# Substitutions at the interface between a nanobody and Enterobacter cloacae hemagglutinin

The target was the hemagglutinin of Enterobacter cloacae, possibly a single domain of it, and the binder was a nanobody.

Target sequence: MDKQLQRVKELHALYDKSNKINHLTIDGNRIDLGTEGRRYGTAKVFNSQKLTDKQIHNYAQELAGNKKLEPVGPGVFNAKLGDGSSITLRSVSKSKEETGARWTIDVRGNPDLKNLAMKFNKVEIKFK

Starting binder sequence: QVQLQESGGGLVQPGGSLRLSCSASGSIYRILTMGWYRQALGKQRELVANISSDGSTNYIDSVKGRFTISRDNAKNMVYLQMNSLKPEDTAVYFCNAQIVTYSGGYYYDDYWGQGTQVTVSS

Predicted complex (target, then binder):
Amino acid sequence: MDKQLQRVKELHALYDKSNKINHLTIDGNRIDLGTEGRRYGTAKVFNSQKLTDKQIHNYAQELAGNKKLEPVGPGVFNAKLGDGSSITLRSVSKSKEETGARWTIDVRGNPDLKNLAMKFNKVEIKFK
Amino acid sequence: QVQLQESGGGLVQPGGSLRLSCSASGSIYRILTMGWYRQALGKQRELVANISSDGSTNYIDSVKGRFTISRDNAKNMVYLQMNSLKPEDTAVYFCNAQIVTYSGGYYYDDYWGQGTQVTVSS
């Protein structure tokens, strides 16, 4: 099975409000949605303290598929996909002080997520 | 602070042309992808075209062959040349960019212009 497709399907199920999914499984670890996960539709914060930075980076790379995440600034990595969508992995965030997130992944313009991503055409996954 | 400023909208007859421009200004470290979205009355905002910093482009099917996106990295500008305009192209067009900013630290976000109206009618 294509890992990228699997990861996107997991995100679709997570963001579908008719589902009561409150976790992700990353590298065999159950990562639960935190109390800060009350942000509007497109941003979810996970209690992911048991994940290493490398595991979080690898998860972002799986979402990017065969396009390598490249540094585009201090603490910011980006992959542009062939369909014009993108994955951004960043350690810089205005919400870092509020959420305690070490990393944020932006999944932007993904055609399988666009009806769930609302008017900004992205979902945000924040890792404490 | 970052601002995106659109210009070039207006009223045009079917078959006509318009050129939209958008400038980005402020505390910019790097601009990644720039693009144009549109929102017709009663509809959701949709991508029209985008262009990466290396010049790679992406268009929705309904505008391919009629619209051309380009950018000037030195001036932080993006353009949308719209030819063979149709009534269904009528919408507010929004400039968008993913920007790394530096102002007491590095930040990353989407930025949006205020929109410019394009109306195609006889």

Residues are numbered sequentially along each chain. The structures and binding effects described here were all computed; none was measured in the laboratory.

## CDR2, CDR3 and CDR1 around K80, G73 and V72

The first candidate carried S to F at position 52, in CDR2 of the binder. In the starting design, S52 sat against K80 of the target, a small polar residue beside a long cationic one. With this substitution, the overall complex was predicted to be more loosely bound, and the starting design was retained. The side chain of F52 could not be placed reliably, so the contacts do not explain the result. A plausible reading is that a bulky, apolar ring suited the neighbourhood of a lysine less well than a small hydroxyl group.

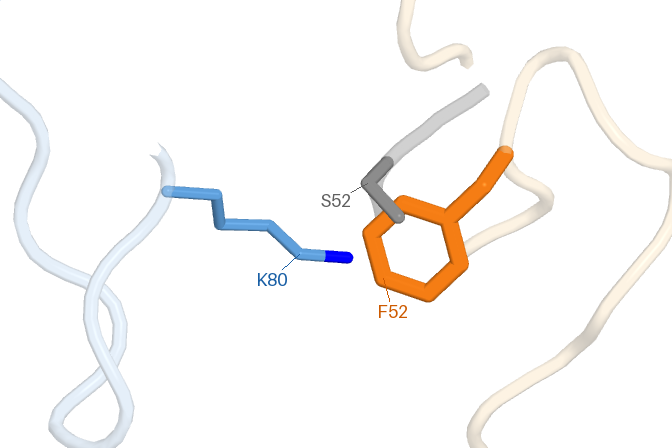
Close-up of S52F with target residue K80 drawn; the old side chain is gray, the new one orange and the target blue. Each close-up shows one of several predicted models, with close polar atoms joined by dashes; the description keeps to bonds found in a majority of the models.

The next candidate carried V to L at position 100, in CDR3. V100 had only marginal contact with the target's V72 and V76. In this binder, V to L at position 100 was predicted to improve binding, and L100 was carried forward into the running best. The new side chain rested against the target's G73. Leucine is longer than valine and equally apolar, so the gain probably reflected better reach towards the target surface.

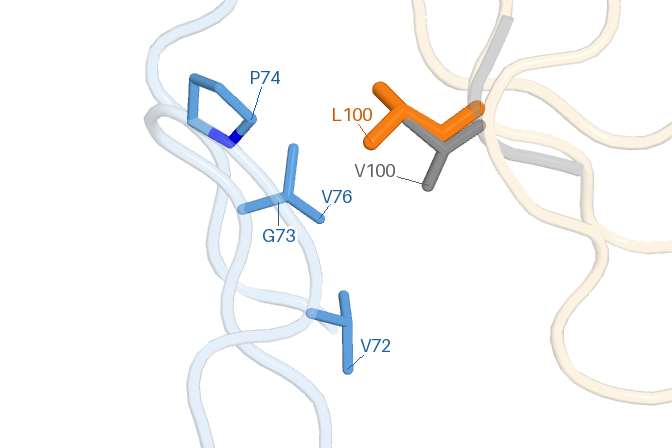
Close-up of V100L with target residues V72, G73, P74 and V76 drawn.

Position 30, in CDR1, was then changed from R to T. In the running best, the side chain of R30 hydrogen-bonded to the backbone of the target's V72 and also packed against that residue. Set against the running best, the R to T candidate underperformed in the predictions and was not adopted. T30 kept only slight contact with V72, and the hydrogen bond was gone. The binder's D109 also no longer lay near the like-charged E124 of the target, a change that would not be expected to weaken binding. The likelier cause was the shorter side chain of threonine, which gave up most of what arginine had held.

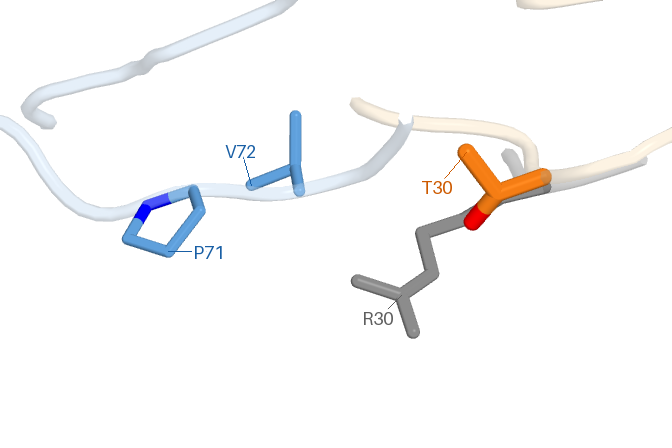
Close-up of R30T with target residues P71 and V72 drawn.

## Positions 33 and 108 over the central strands

Two substitutions were combined in the following candidate: T to E at position 33, in CDR1, and Y to F at position 108, in CDR3. T33 had made no lasting contact with the target. Y108 had packed against the target's V76, T88 and R90 and had hydrogen-bonded to T88 and R108. What the pair produced, where the target was concerned, was much tighter predicted binding, and both E33 and F108 entered the running best.

E33 formed salt bridges with K80 and R108 of the target. F108 lost the tyrosine's hydrogen bonds but kept its packing on V76, T88 and R90, while its backbone hydrogen-bonded to R90. Elsewhere, the binder's N96 gained a hydrogen bond to the target's R108, and N50 lost one to the backbone of G84. An acidic residue facing two cationic ones is a natural source of the gain, but the substitutions were made together and their shares cannot be separated.

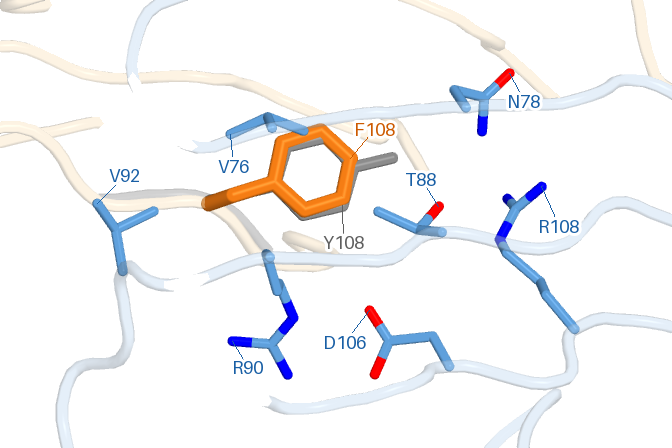
Close-up of Y108F with target residues V76, N78, T88, R90, V92, D106 and R108 drawn.

## The 107–110 segment and the cationic edge

The next candidate paired N to L at position 58, in CDR2, with Y to L at position 107, in CDR3. N58 had grazed the target's D83 and G84, and Y107 had lain against S93 and K94. In this binder, the pair was predicted to reduce binding, and the running best stood. Both leucines kept contact with the same target residues as their predecessors, and the binder's Y106 additionally reached V92. E33, however, lost its salt bridge with the target's R108. That loss fits the weaker prediction, though it cannot be assigned to either leucine.

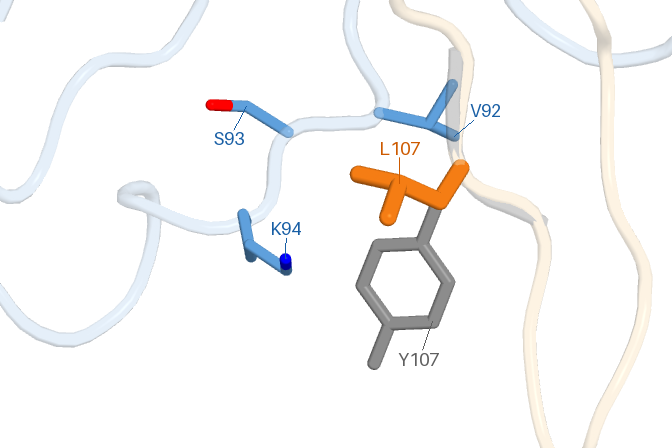
Close-up of Y107L with target residues V92, S93 and K94 drawn.

At position 110, also in CDR3, D was replaced by Y. D110 had formed salt bridges with both R108 and K122 of the target. With this substitution, the overall complex was predicted to be far more loosely bound, and D110 was kept. Y110 was not idle: it hydrogen-bonded to the target's D106 and packed against D106, R108 and K122. The binder's Y37 gained a hydrogen bond to R108, while Q98 lost its packing there, and D109 moved out of the vicinity of E124. The new contacts evidently did not compensate, probably because tyrosine carries no negative charge to answer two cationic residues.

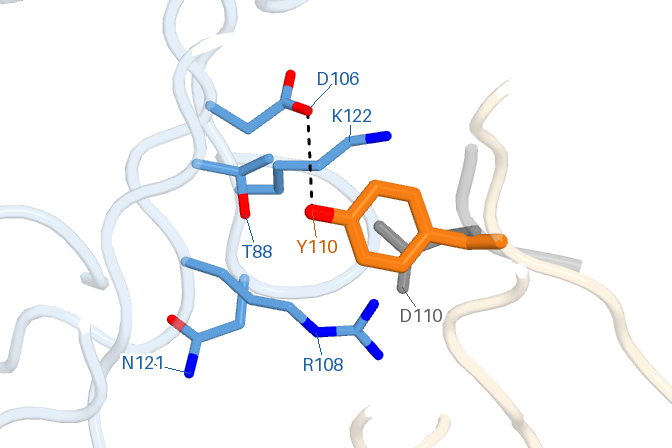
Close-up of D110Y with target residues T88, D106, R108, N121 and K122 drawn.

## Position 58 in CDR2 and position 96 in CDR3

Position 58 was next changed from N to R, as a single substitution. N58 had touched the target's D83 and G84 only lightly. Against the running best, this candidate fell far behind in predicted binding and was set aside. R58 lay close to K67 of the target, a residue of like charge, and the whole pose shifted. F108 picked up packing on V72 and N78 and a backbone hydrogen bond to R108 of the target. In exchange, L32 lost N78, and both E33 and N96 lost their bonds to R108. Repulsion between the two cationic side chains may have contributed to the shift.

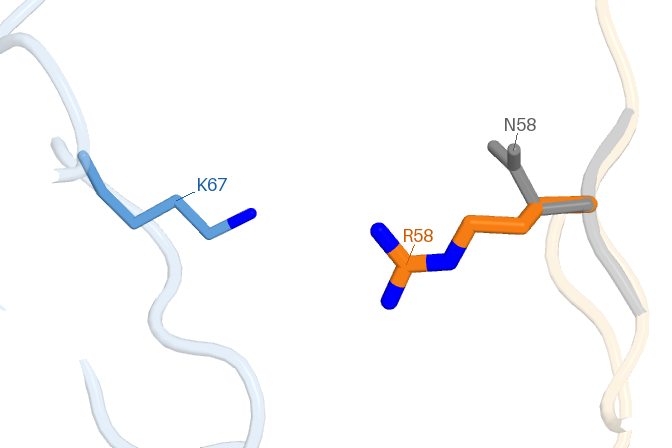
Close-up of N58R, with the old binder laid onto the new pose and target residue K67 drawn.

At position 96, at the start of CDR3, N was replaced by S. In the running best, N96 hydrogen-bonded to the target's R108. What N to S at position 96 produced, where the target was concerned, was much weaker predicted binding, so N96 remained. S96 made no lasting contact with the target. Serine is polar but shorter than asparagine, which probably left it unable to replace the lost hydrogen bond.

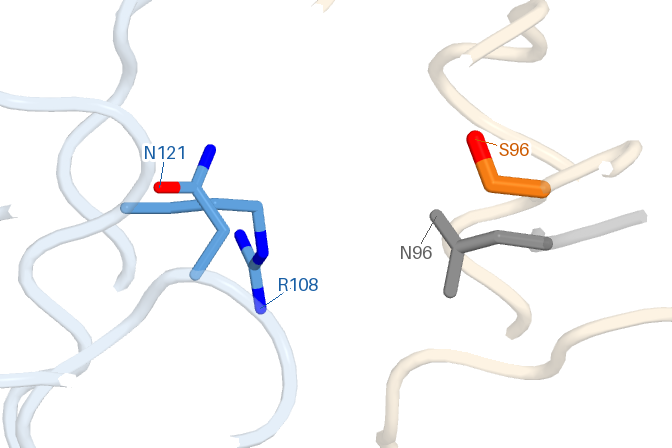
Close-up of N96S with target residues R108 and N121 drawn.

## Positions 107 and 109, then 30 and 110

A further candidate combined Y to V at position 107 with D to Y at position 109, both in CDR3. Y107 had packed on the target's S93 and K94. D109 had formed a salt bridge with K122, although it also lay near the like-charged E124. In this binder, the pair was predicted to reduce binding severely, and neither residue was adopted. V107 retained K94 but not S93, Y109 merely brushed R39, and F108 lost its backbone hydrogen bond to R90. The smaller side chain at 107 and the missing charge at 109 both offer reasons, but this candidate alone cannot divide the penalty.

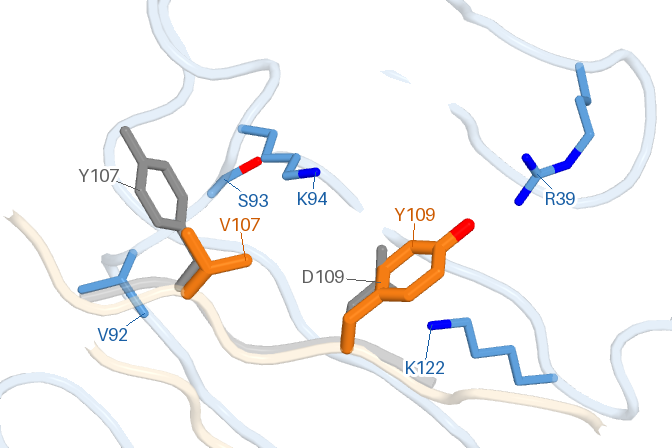
Close-up of Y107V and D109Y with target residues R39, V92, S93, K94 and K122 drawn.

Position 30 was then revisited, with R to Q. As before, R30 supplied a hydrogen bond to the backbone of the target's V72 as well as packing on it. With this substitution, the overall complex was predicted to be more loosely bound, and R30 was retained. Q30 had only slight contact with V72. Glutamine is longer than threonine and can form hydrogen bonds, yet it too lost the one arginine had made, which suggests that arginine's greater length was useful here.

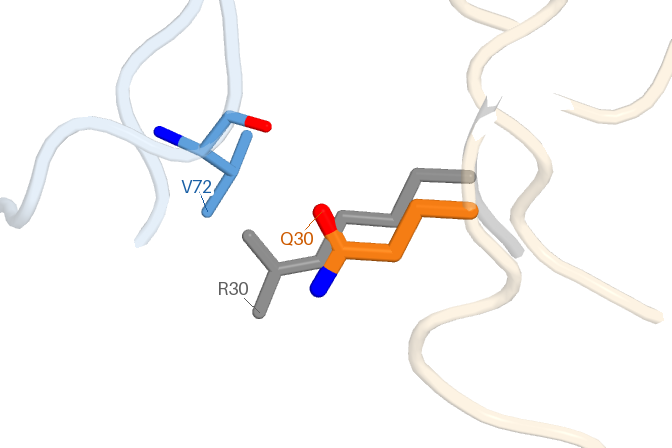
Close-up of R30Q with target residue V72 drawn.

Position 110 was also revisited, with D to E, a change that preserved the negative charge. D110 still bridged the target's R108 and K122 in the running best. Set against that design, the candidate underperformed by a wide margin in the predictions, and D110 stayed. E110 had only marginal contact with R108 and formed neither salt bridge. Contacts by neighbouring binder residues were lost as well: Q98 with R108, L100 with G73 and Y107 with S93. Since the charge was unchanged, the extra length of glutamate is the likely culprit.

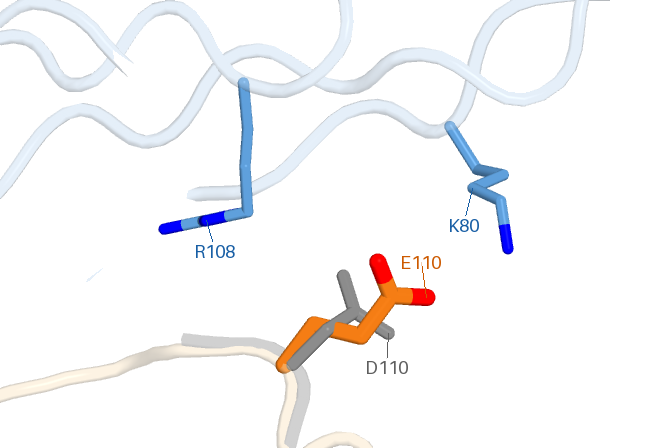
Close-up of D110E, with the old binder laid onto the new pose and target residues K80 and R108 drawn.

## The aromatic centre and its polar neighbours

At position 108, F was replaced by L. F108 had packed on the target's V76, T88 and R90, with its backbone hydrogen-bonded to R90. What F to L at position 108 produced, where the target was concerned, was much weaker predicted binding, and the phenylalanine was kept. L108 still covered V76 and T88 but lost both contacts with R90. The binder's Q98 gained a hydrogen bond to T88, while L100 came away from G73. Leucine is apolar but lacks an aromatic ring, so the flat, broad face of phenylalanine was probably what the site had used.

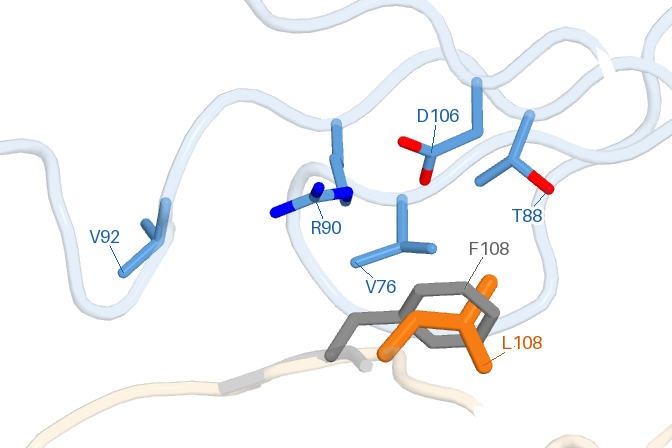
Close-up of F108L with target residues V76, T88, R90, V92 and D106 drawn.

D to Y at position 109 was then tested by itself, with Y107 left in place. D109 had its salt bridge with the target's K122 and its less favourable proximity to E124. In this binder, the single substitution was predicted to reduce binding, though less severely than when it had been paired with Y to V at position 107. D109 therefore remained. Y109 made no lasting contact, so the loss of an anion facing K122 probably outweighed any relief near E124. The comparison also suggests that V107 had added to the penalty of the earlier pair.

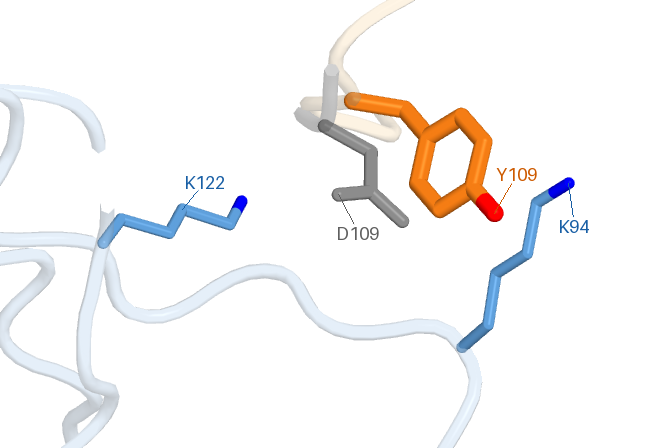
Close-up of D109Y with target residues K94 and K122 drawn.

Position 96 was changed again, this time from N to R. N96 had provided the hydrogen bond to the target's R108. With this substitution, the overall complex was predicted to be much more loosely bound, and N96 was retained. The placement of R96 was too uncertain to support a detailed account. A large cationic side chain directed towards a target arginine would nevertheless be expected to meet repulsion.

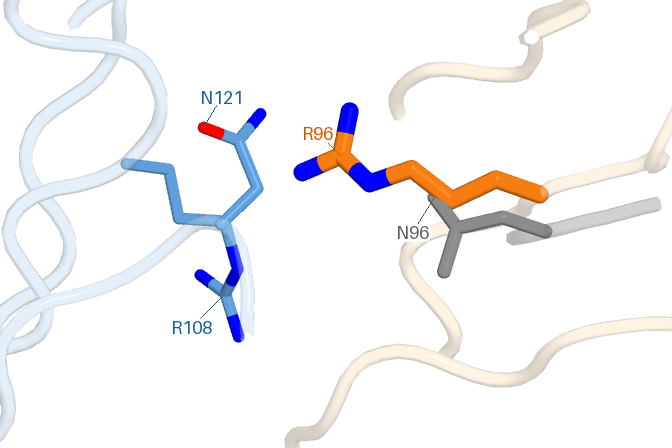
Close-up of N96R with target residues R108 and N121 drawn.

## Positions 33, 106–108, 110 and 111

The next candidate combined E to H at position 33 with Y to Q at position 107. E33 had bridged K80 and R108 of the target, and Y107 had covered S93 and K94. Set against the running best, the pair underperformed by a wide margin in the predictions and was rejected. H33 only packed on K80, and Q107 found no lasting partner. N96 lost its bond to R108, and F108 lost both its packing on V76 and its backbone hydrogen bond to R90. The missing negative charge at position 33 is a reasonable contributor, but the effects of the two substitutions remain entangled.

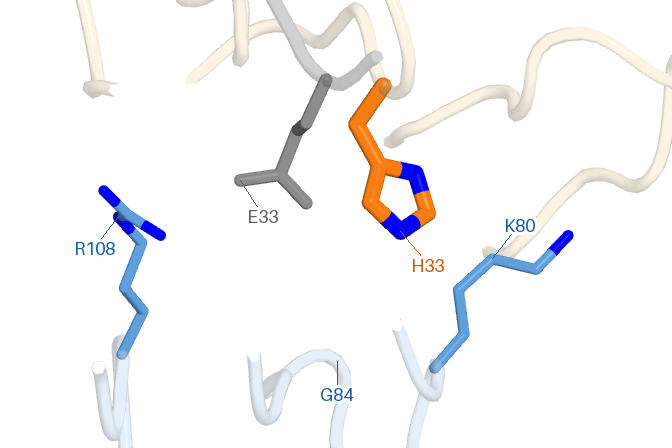
Close-up of E33H with target residues K80, G84 and R108 drawn.

Position 108 was then changed from F to G. The aromatic side chain had packed on the target's V76, T88 and R90, and the backbone had hydrogen-bonded to R90. What this change produced, where the target was concerned, was much weaker predicted binding, and F108 stayed. G108 only grazed R90 and D106. Q98 gained a hydrogen bond to T88 and L100 moved from G73 to V72, while Y107 lost S93. With no side chain, glycine could not fill the space the ring had occupied, which probably accounts for much of the loss.

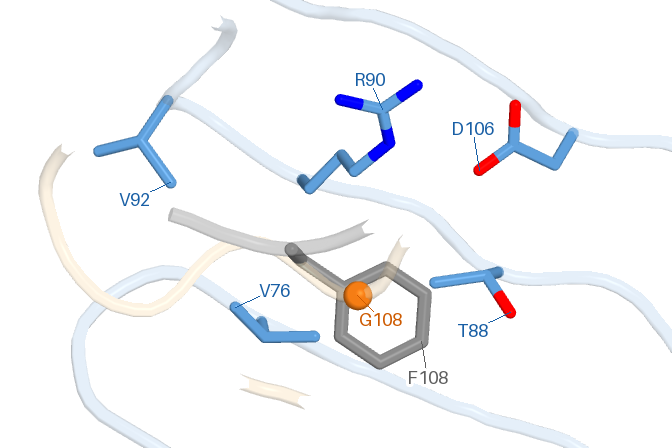
Close-up of F108G with target residues V76, T88, R90, V92 and D106 drawn.

Another candidate joined Y to W at position 106 with D to N at position 110. Y106 had packed on the target's P74, and D110 had bridged R108 and K122. In this binder, the pair was predicted to reduce binding strongly, and the running best was unchanged. W106 kept P74 and added V92, but N110 only skimmed S86 and R108, and the pose shifted. E33 and N96 lost their bonds to R108, and L100 lost G73. Asparagine is neutral, so the absent charge at 110 probably mattered; the effect of W106 by itself is unknown.

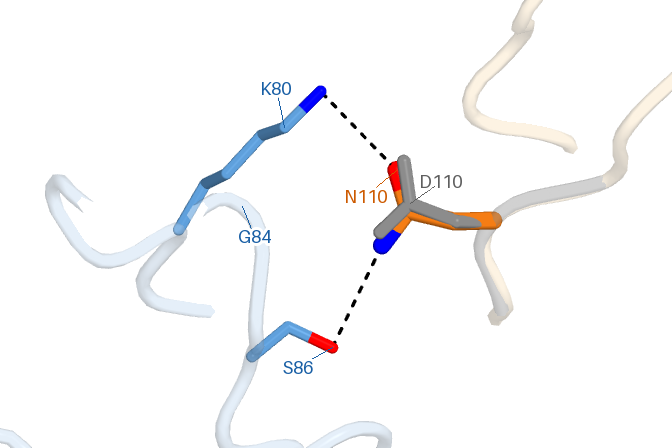
Close-up of D110N, with the old binder laid onto the new pose and target residues K80, G84 and S86 drawn.

At position 111, near the end of CDR3, Y was replaced by K. Y111 had made only marginal contact with the target's K94. With this substitution, the overall complex was predicted to be far more loosely bound, and Y111 was retained. K111 made no lasting contact. Y37 gained a hydrogen bond to R108 and N50 one to K80, but L32 lost N78, F108 lost its backbone bond to R90, and D109 lost its salt bridge with K122. Adding positive charge near a target lysine may have been unfavourable.

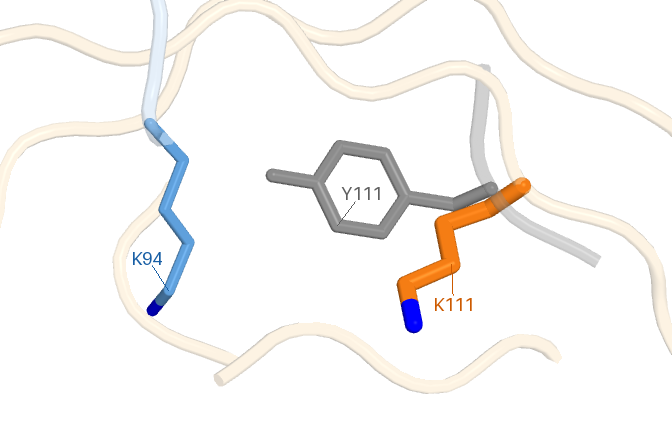
Close-up of Y111K with target residue K94 drawn.

## The resulting design and what the target favours

The overall best design carried three substitutions relative to the start: T to E at position 33, V to L at position 100 and Y to F at position 108. Its predicted binding was far better than that of the starting design, with moderate confidence in the modelled interface.

Final binder sequence: QVQLQESGGGLVQPGGSLRLSCSASGSIYRILEMGWYRQALGKQRELVANISSDGSTNYIDSVKGRFTISRDNAKNMVYLQMNSLKPEDTAVYFCNAQILTYSGGYYFDDYWGQGTQVTVSS

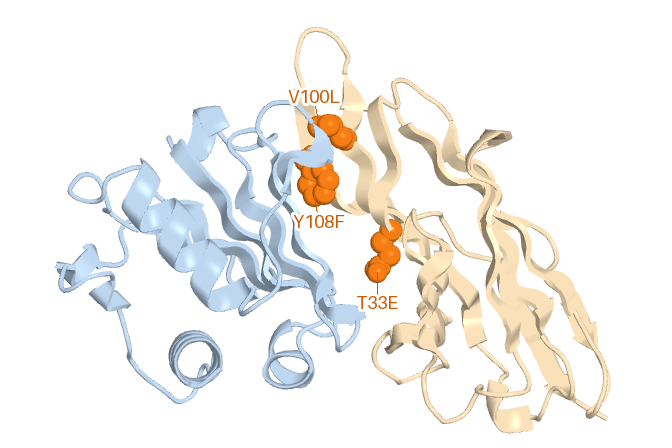
The whole final complex, with the target in pale blue, the binder in pale orange and the side chains that differ from the start as orange spheres.

The predictions favour a binder that meets this target's cationic residues with well-placed acids. D110 faced R108 and K122, and tyrosine, glutamate and, in a pair, asparagine all fared far worse there; both charge and length appeared to matter. D109 faced K122, and its loss was predicted to cost less. E33 faced K80 and R108, but it was both introduced and removed alongside other changes, so its own contribution is unproven.

Between these charges, the predictions favour an aromatic residue at position 108, over V76, T88 and R90. Leucine and glycine were both much worse than phenylalanine, whereas the preference for phenylalanine over tyrosine was never isolated. Leucine at position 100 was favoured over valine, beside G73. N96 was favoured over serine and arginine for its bond to R108, and R30 over threonine and glutamine for its hold on V72. At position 107, tyrosine was the safer choice beside S93 and K94, although its replacements were tested only in pairs.

The predictions also advise against added positive charge at positions 58, 96 and 111, close to the target's own cationic residues, and against a bulky ring at position 52, beside K80. Finally, gaining new contacts was no guarantee of a better prediction: Y110 gained several and still fell far short of the aspartate it replaced.